An arginine in a loop of the UPF0102 protein TW312, from Tropheryma whipplei, sat at the centre of the site this antibody Fv covered, touching both the heavy and the light chain.

Target sequence: MTHDVSKYALGRIAEDKACNYLSVNGYIVLDRNWYCRFGELDIIARKNGVIVAVEVKGGKRNADYPICNITVKKLSKLTFLLKAWLHENKLNEFCIDLRIDAVSVTFIPELQIRHFVGIL

Starting Fv, numbered sequentially along each chain: VH: QVQLVQSGAEVKKPGSSVKVSCKASGGTLNNYWVHWVRQAPGQGLEWMGIIHVTRGQTYYNQRFKGRVTITADESTSTAYMELSSLRSEDTAVYYCARQPRIESGISGILVWGQGTLVTVSS VL: DIVMTQTPLSLSVTPGQPASISCRSSQSLYTPGYGNMLHWYLQKPGQSPQLLIYEASKRLSGVPDRFSGSGSGTDFTLKISRVEAEDVGVYYCMQDRPDSVTFGQGTKLEIK

Predicted structure:
């Protein structure tokens, strides 16, 4: 397995694991890998009347601290992108509660999924 | 270093269609957003739409709704714009343009093709 | 739908003198996390447009420092501190949103 293939496979596996985790925890996944000119959203899901953009951070080892890369500026971008997704889907952002979550997925020494609800 | 090379000038009759191509030389369109912009003689710039070459996702200016189709072929790194039901008012220079990657920190439209003159006359 | 209005539409300037071009949008162009998504282009005679200023005030590498952009929200200005013969052409502002782009009408800059 080449270095580039391993990183690509790890990222896709992490996202699949995050989607499965969210579904088991009562979220309805509305979209994945949504793109626009300004950026992308990994997972968009709904639970209890809240639409959530979920940023997925994959890491090989649990000690890699994948969540530490989410800055205040990144959160502002994710919030804007979620509103752009709502607009594209003809949903009124003033009538819908929105949230940004993070899910970290690490594999060594064992699979660990951590869900950070309402990150700021 | 990258250049966008567009297909040659065309003369068309009203009611027909035109398809303009845009190919990257010295670089690629793959994983880039490509805009189409036109300019009628003596007039300003008018945005027509955009495509993500790899994902095929498009957005169109509503003023062209139903008449413009933007496509891409990732294997040849080529974008296309087709305008149907041509009118004399569609006589213009048609530009393709590649948006910079988000990672560059530059926004807007950076790399432009040379333009393709489309003349619509009877 | 965002309307972009440029003033003036035409400008005649003596070499060495300053020039100022205004661009007004019908809606705020401030985009949280990104900034003021307003860009300035120059189209020299017979050429494709070229980017000068992005995000209201950021000068593209290689653009002379006599060009500056300012403004926020709905009101933006492009200034040329000392106009040179090579600055002749049509200047466009452009609003930038995920699903749409709108250009101003253009401002033709000529040398007296």
């Amino acid at each position: 397995m080449t270095h580039d293939v391993s990183k690509y496979a790890l990222g896709r596996i992490a996202e699949d694991k995050a989607c499965n985790y969210l579904s088991v925890n009562g979220y309805i996944v509305l979209d994945r890998n949504w793109y626009c000119r300004f950026g992308e959203l990994d997972i968009i899901a709904r639970k209890n009347g809240v639409i959530v953009a979920v940023e997925v951070k994959g890491g090989k080892r649990n000690a890699d601290y994948p969540i530490c890369n989410i800055t205040v500026k990144k959160l502002s971008k994710l919030t804007f992108l979620l509103k752009a997704w709502l607009h594209e889907n003809k949903l009124n952002e003033f009538c819908i509660d929105l949230r940004i979550d993070a899910v970290s997925v690490t594999f060594i020494p064992e699979l660990q999924i951590r869900h950070f609800v309402g990150i700021l | 270093q990258v250049q966008l090379v567009q297909s040659g000038a065309e003369v068309k009759k009203p009611g027909s269609s035109v398809k303009v191509s845009c190919k990257a030389s010295g670089g690629t369109l793959n994983n880039y957003w490509v805009h189409w912009v036109r300019q009628a003689p003596g007039q300003g710039l008018e945005w027509m739409g955009i495509i993500h070459v790899t994902r095929g996702q498009t957005y169109y200016n509503q003023r062209f709704k139903g008449r413009v189709t933007i496509t891409a072929d990732e294997s040849t790194s080529t974008a296309y714009m087709e305008l149907s039901s041509l009118r004399s008012e569609d006589t213009a220079v048609y530009y393709c343009a590649r948006q910079p990657r988000i990672e560059s920190g530059i926004s807007g439209i950076l790399v432009w093709g040379q333009g393709t003159l489309v003349t619509v006359s009877s | 739908d965002i309307v972009m209005t440029q003033t003036p539409l035409s400008l005649s300037v003596t070499p060495g003198q300053p020039a100022s071009i205004s661009c007004r949008s019908s809606q705020s162009l401030y985009t949280p996390g990104y900034g003021n998504m307003l860009h300035w282009y120059l189209q020299k005679p017979g050429q494709s447009p070229q980017l000068l200023i992005y995000e209201a005030s950021k000068r593209l590498s290689g653009v002379p420092d006599r060009f500056s952009g300012s403004g926020s929200g709905t009101d933006f200005t492009l200034k040329i501190s000392r106009v040179e013969a090579e600055d002749v052409g049509v200047y466009y502002c452009m609003q930038d949103r995920p699903d749409s782009v709108t250009f101003g009408q253009g401002t033709k800059l000529e040398i007296k």

That arginine, target Arg37, lay against heavy-chain Trp33, Ile50 and Gln99 and formed a salt bridge with light-chain Asp96. Mostly light-chain residues surrounded target Phe38 and, on a nearby helix, Phe80, while CDR-H2 reached target Tyr35 and Glu88. All structures and effects on binding here were computed, not measured, and reflect how a structure prediction model judged the interface.

The first step was light-chain P98W, at a CDR-L3 proline that rested on target Cys36, Phe38 and Phe80. The variant was predicted to bind more weakly than the starting design. The tryptophan lay along target Phe80, Lys83, Ala84 and His87, and target Arg37 lost its salt bridge to light-chain Asp96. Making room for the large ring probably shifted the binder around that arginine.

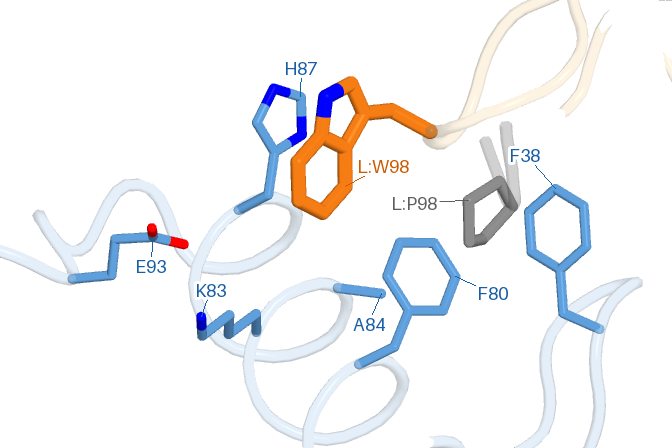
Light-chain P98W near target Phe80, Lys83, Ala84 and His87, with the old binder laid onto the new pose, the old side chain gray, the new one orange and target residues blue. In every panel, a dashed line is a polar contact in that particular model; the text goes by what most predictions agree on, which may be fewer bonds.

Light-chain P98Q replaced the same proline with a flexible, polar residue. The predicted consequence was preserved binding. The glutamine gave up the proline's packing, but its backbone hydrogen-bonded to target Arg37, as did that of light-chain Asp99, which may have compensated. The starting design remained the current lead.

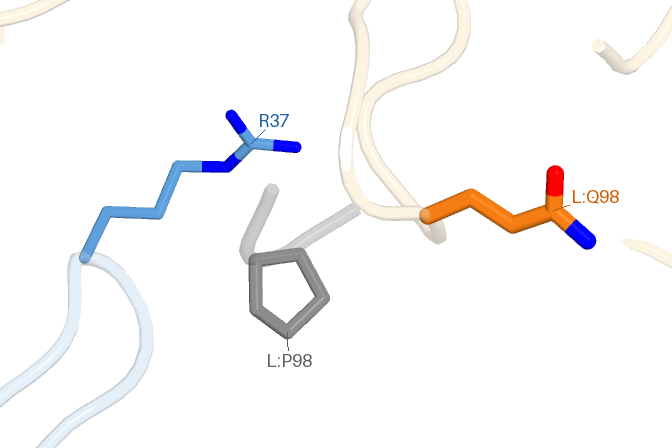
Light-chain P98Q beside target Arg37, with the old binder laid onto the new pose.

Light-chain Y34L changed a CDR-L1 tyrosine that touched target Phe38, Lys77 and Phe80 and hydrogen-bonded to the Phe38 backbone. With this mutation, the target was expected to be held more weakly. Leucine reached the same residues but had no hydroxyl for the hydrogen bond, a likely source of the loss.

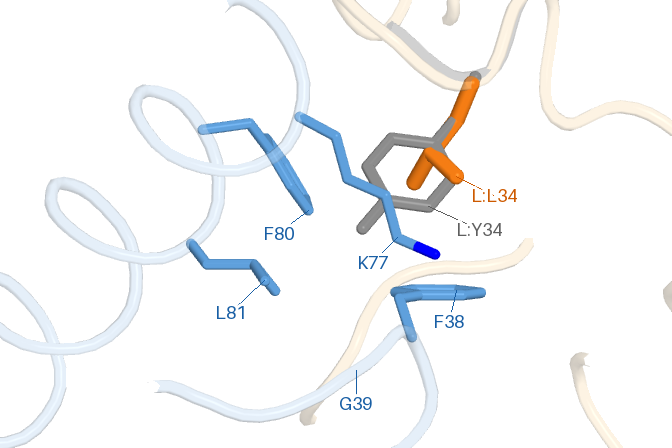
Light-chain Y34L among target Phe38, Lys77 and Phe80.

Light-chain V101Q altered a CDR-L3 valine that only grazed target Arg37. Grafting it onto the current lead left the modelled grip essentially unchanged, and it was not kept. The glutamine was just as peripheral, which suggests that neither side chain contributed much.

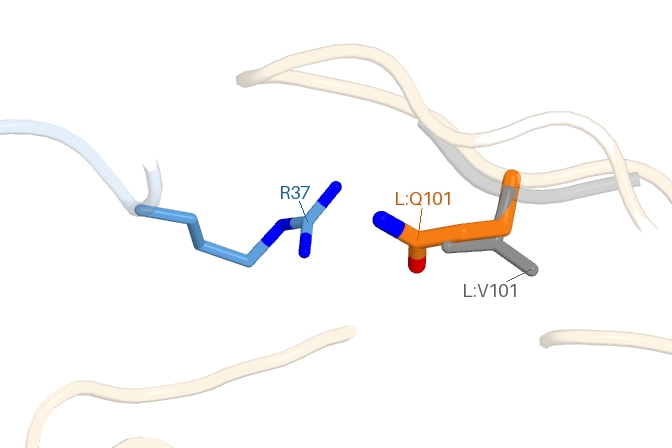
Light-chain V101Q near target Arg37.

Light-chain Y34I returned to the tyrosine lying against target Phe38, Lys77 and Phe80. This variant was predicted to lose much of its affinity, and it could not be placed reliably on the target. Isoleucine lacks the hydroxyl, as leucine does, and its branch next to the backbone may have been harder still to accommodate.

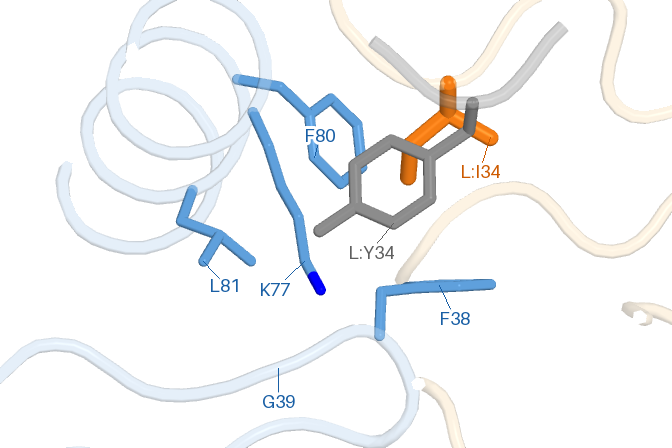
Light-chain Y34I with target Phe38, Lys77 and Phe80.

Heavy-chain Y59V removed a CDR-H2 tyrosine that leaned on target Glu88 and hydrogen-bonded to it. In computed binding, the variant was about level with the current lead, which stayed in place. Valine made no lasting contact with the target, so the tyrosine's link to Glu88 appeared dispensable.

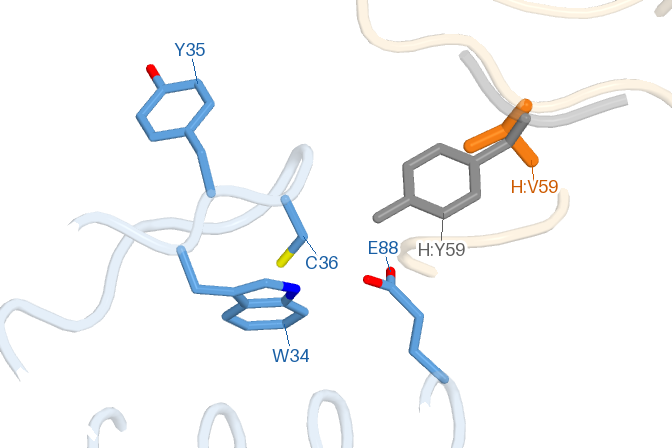
Heavy-chain Y59V near target Tyr35 and Glu88.

Light-chain P98V put valine in place of the proline against target Cys36, Phe38 and Phe80. The predicted result was greatly weakened binding, with no trustworthy pose to inspect. Since glutamine had been tolerated, losing proline was not explanation enough; a beta-branched residue may have distorted this part of CDR-L3.

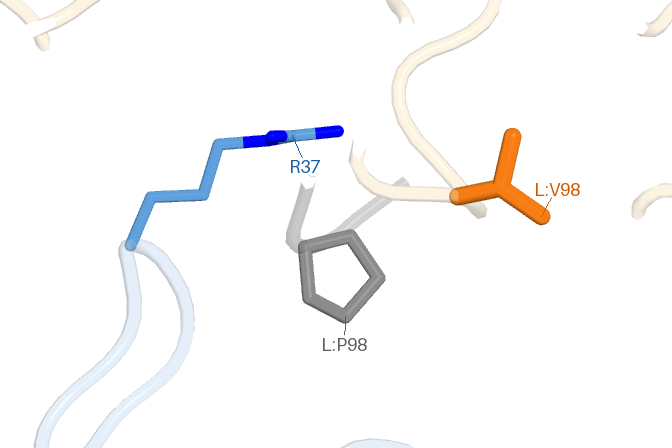
Light-chain P98V and target Arg37, with the old binder laid onto the new pose.

Heavy-chain Q57L replaced a CDR-H2 glutamine that hydrogen-bonded to the backbone of target Tyr35. The target was expected to be held about as tightly as before. Leucine packed against Tyr35 instead, apparently an even exchange of polar for nonpolar contact, and the mutation was not carried forward.

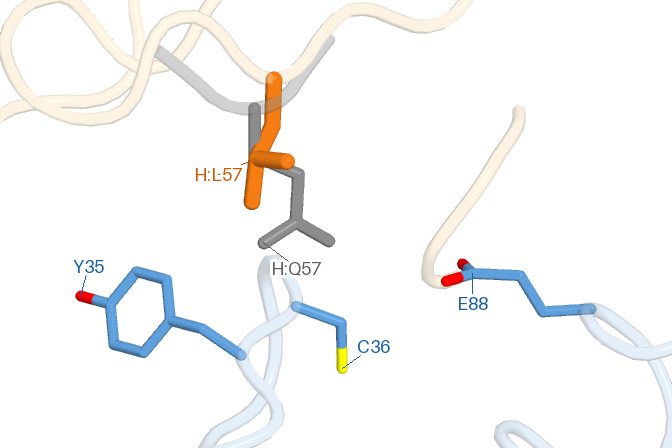
Heavy-chain Q57L beside target Tyr35, Cys36 and Glu88.

Heavy-chain Y59N put a short amide where the tyrosine had met target Glu88. Adding it to the current lead slightly loosened the predicted grip. Like valine, asparagine found no steady partner on the target, and the contacts did not explain why it fared a little worse.

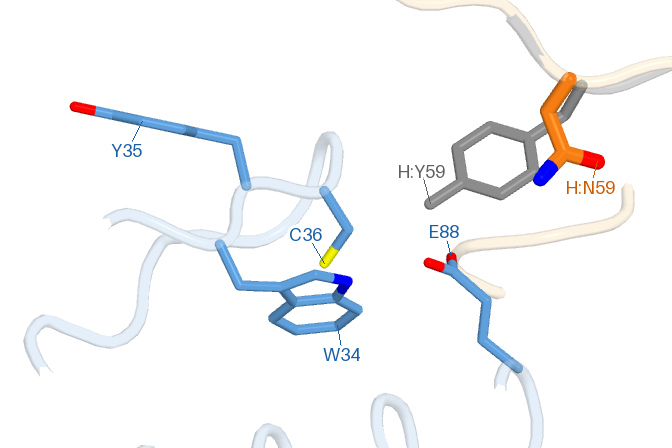
Heavy-chain Y59N near target Tyr35 and Glu88.

Heavy-chain W33I exchanged the CDR-H1 tryptophan that lay against target Cys36 and Arg37. The variant was predicted to suffer a large loss of affinity, and no dependable pose emerged. An indole offers a broad, electron-rich face that suits an arginine, and the smaller isoleucine probably could not give that support.

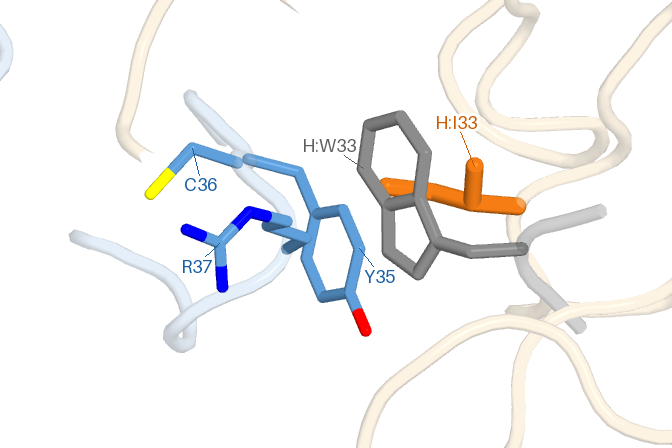
Heavy-chain W33I with target Tyr35, Cys36 and Arg37.

Heavy-chain I102L moved the branch point of a CDR-H3 side chain that touched target Phe38. This variant was predicted to be a slightly stronger binder and became the current lead. Leucine still met Phe38, while heavy-chain Arg55 traded a hydrogen bond to target Tyr35 for one to the backbone of target Asn33. Leucine may have fitted the ring a little better, though the contacts gave no clear cause.

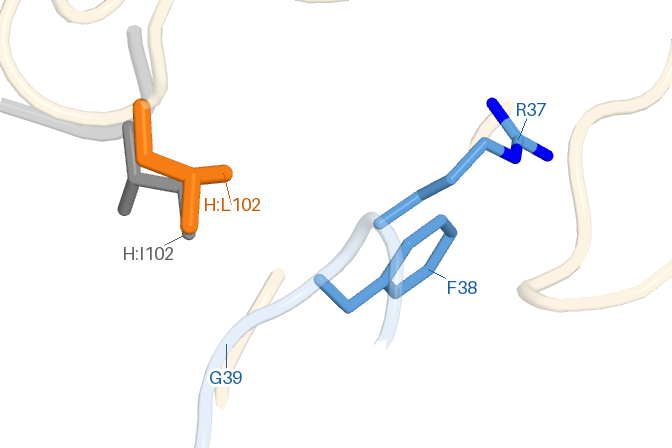
Heavy-chain I102L beside target Arg37, Phe38 and Gly39.

Light-chain Y34I was then tried on this new background, where the tyrosine still bonded to the target Phe38 backbone and touched Lys77 and Phe80. The computed consequence was again severely weakened binding, without a credible pose. The heavy-chain leucine evidently could not make up for the tyrosine.

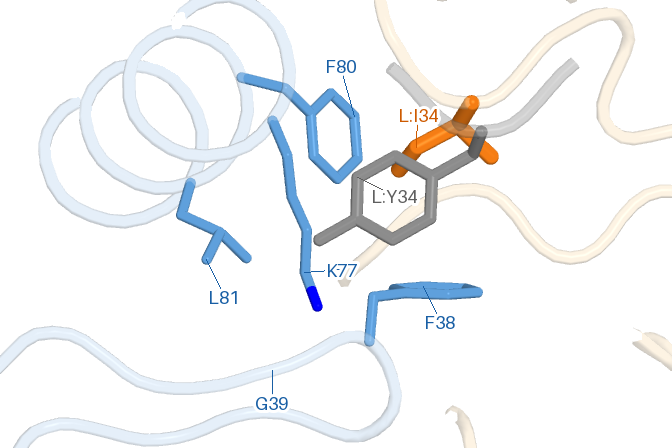
Light-chain Y34I with target Phe38, Gly39, Lys77 and Phe80.

Heavy-chain Q57K placed a positive charge where glutamine bonded to the backbone of target Tyr35. With it, the target was expected to be held more tightly, and the mutation joined I102L in the current lead. Lysine kept that bond, added another from its own backbone, packed against Tyr35 and formed a salt bridge with target Glu88. Heavy-chain Arg55 also paired with target Glu40. Leucine had packed here without benefit, so the charge and hydrogen bonding probably made the difference.

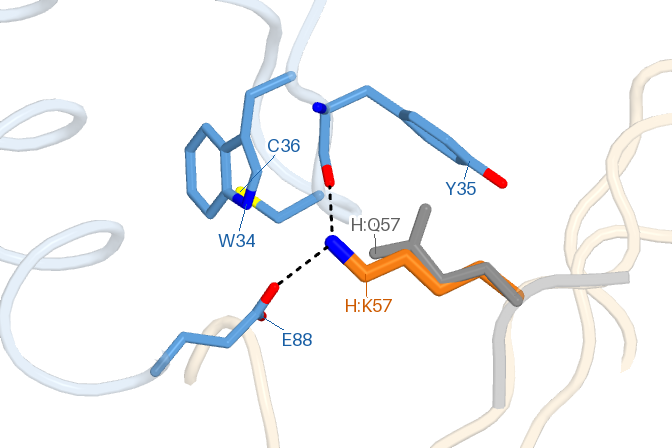
Heavy-chain Q57K near target Tyr35 and Glu88.

Light-chain T31Y enlarged a CDR-L1 residue in contact with target Phe38 and Phe80. Grafting it onto the current lead slightly improved the modelled grip, and it was retained. Tyrosine met the same phenylalanines, and light-chain Pro98 gained contact with target Ala84 while losing a backbone hydrogen bond to target Arg37. An aromatic ring plausibly covered this hydrophobic patch better than threonine had.

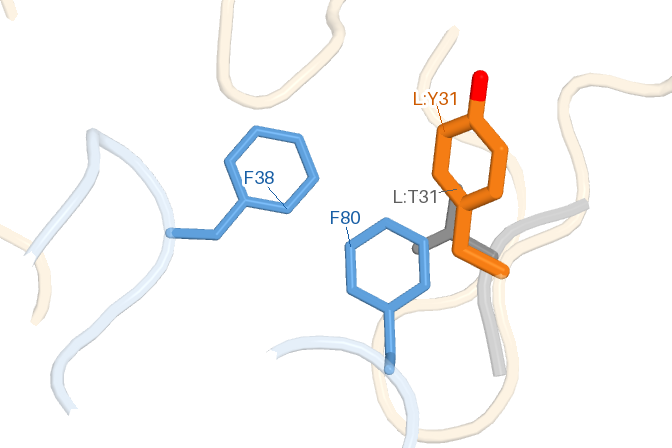
Light-chain T31Y beside target Phe38 and Phe80.

Light-chain Y34V shortened the nearby tyrosine that spanned target Phe38, Lys77 and Phe80. The variant was predicted to lose affinity relative to the current lead. Valine reached only Phe80, with no hydrogen bond to the Phe38 backbone, and heavy-chain Arg55 lost its salt bridge to target Glu40. As with leucine and isoleucine, an aliphatic residue seemed unable to stand in for the ring and its hydroxyl.

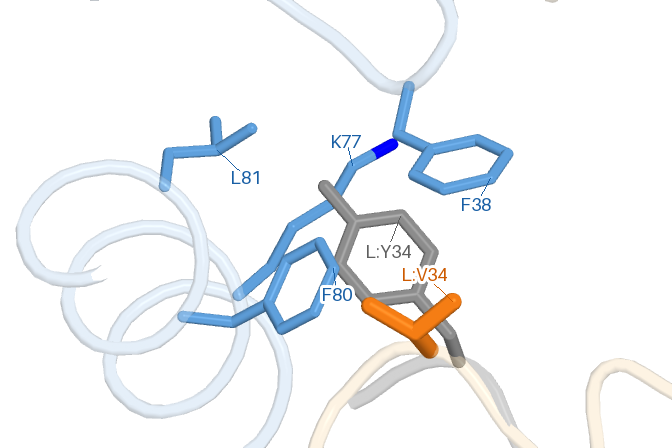
Light-chain Y34V with target Phe38, Lys77 and Phe80.

Heavy-chain Q99W replaced a CDR-H3 glutamine that hydrogen-bonded to target Arg37. The predicted effect was weakened binding, so the current lead stood. Tryptophan lay against the arginine without that bond, and heavy-chain Arg55 lost polar links to target Asn33, Tyr35 and Glu40. The added bulk may have nudged CDR-H2 out of position.

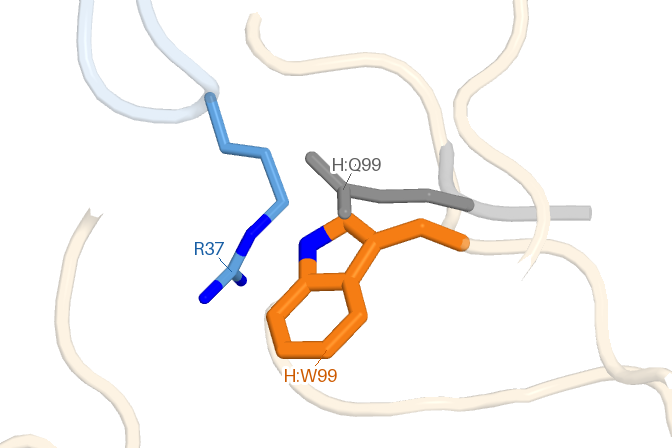
Heavy-chain Q99W beside target Arg37.

The best design overall carried heavy-chain Q57K and I102L with light-chain T31Y. It was predicted to bind far better than the start, with a confidently modelled interface.

Final Fv: VH: QVQLVQSGAEVKKPGSSVKVSCKASGGTLNNYWVHWVRQAPGQGLEWMGIIHVTRGKTYYNQRFKGRVTITADESTSTAYMELSSLRSEDTAVYYCARQPRLESGISGILVWGQGTLVTVSS VL: DIVMTQTPLSLSVTPGQPASISCRSSQSLYYPGYGNMLHWYLQKPGQSPQLLIYEASKRLSGVPDRFSGSGSGTDFTLKISRVEAEDVGVYYCMQDRPDSVTFGQGTKLEIK

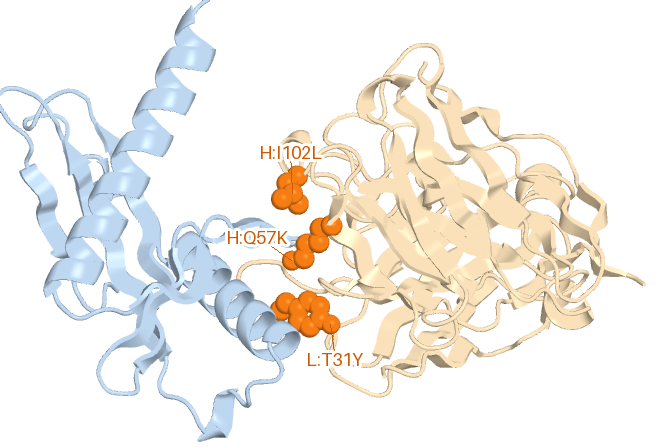
The whole final complex, with the target pale blue, the binder pale orange and the side chains that differ from the start as orange spheres.

Taken together, the predictions favored a binder that enclosed target Arg37 and Phe38. Around the arginine, that meant an aromatic face at heavy-chain 33, a hydrogen-bonding glutamine at heavy-chain 99 and probably the acid at light-chain 96, although that residue was never mutated. Around target Phe38 and Phe80, it meant tyrosine at light-chain 34, with smaller gains from tyrosine at light-chain 31 and leucine at heavy-chain 102. In CDR-H2 they favored lysine at heavy-chain 57, able to link target Tyr35 and Glu88.

The models left some freedom at light-chain 101 and heavy-chain 59. They disfavored aliphatic residues at light-chain 34, isoleucine at heavy-chain 33, tryptophan at heavy-chain 99, and tryptophan or valine at light-chain 98, where proline and glutamine served about equally well.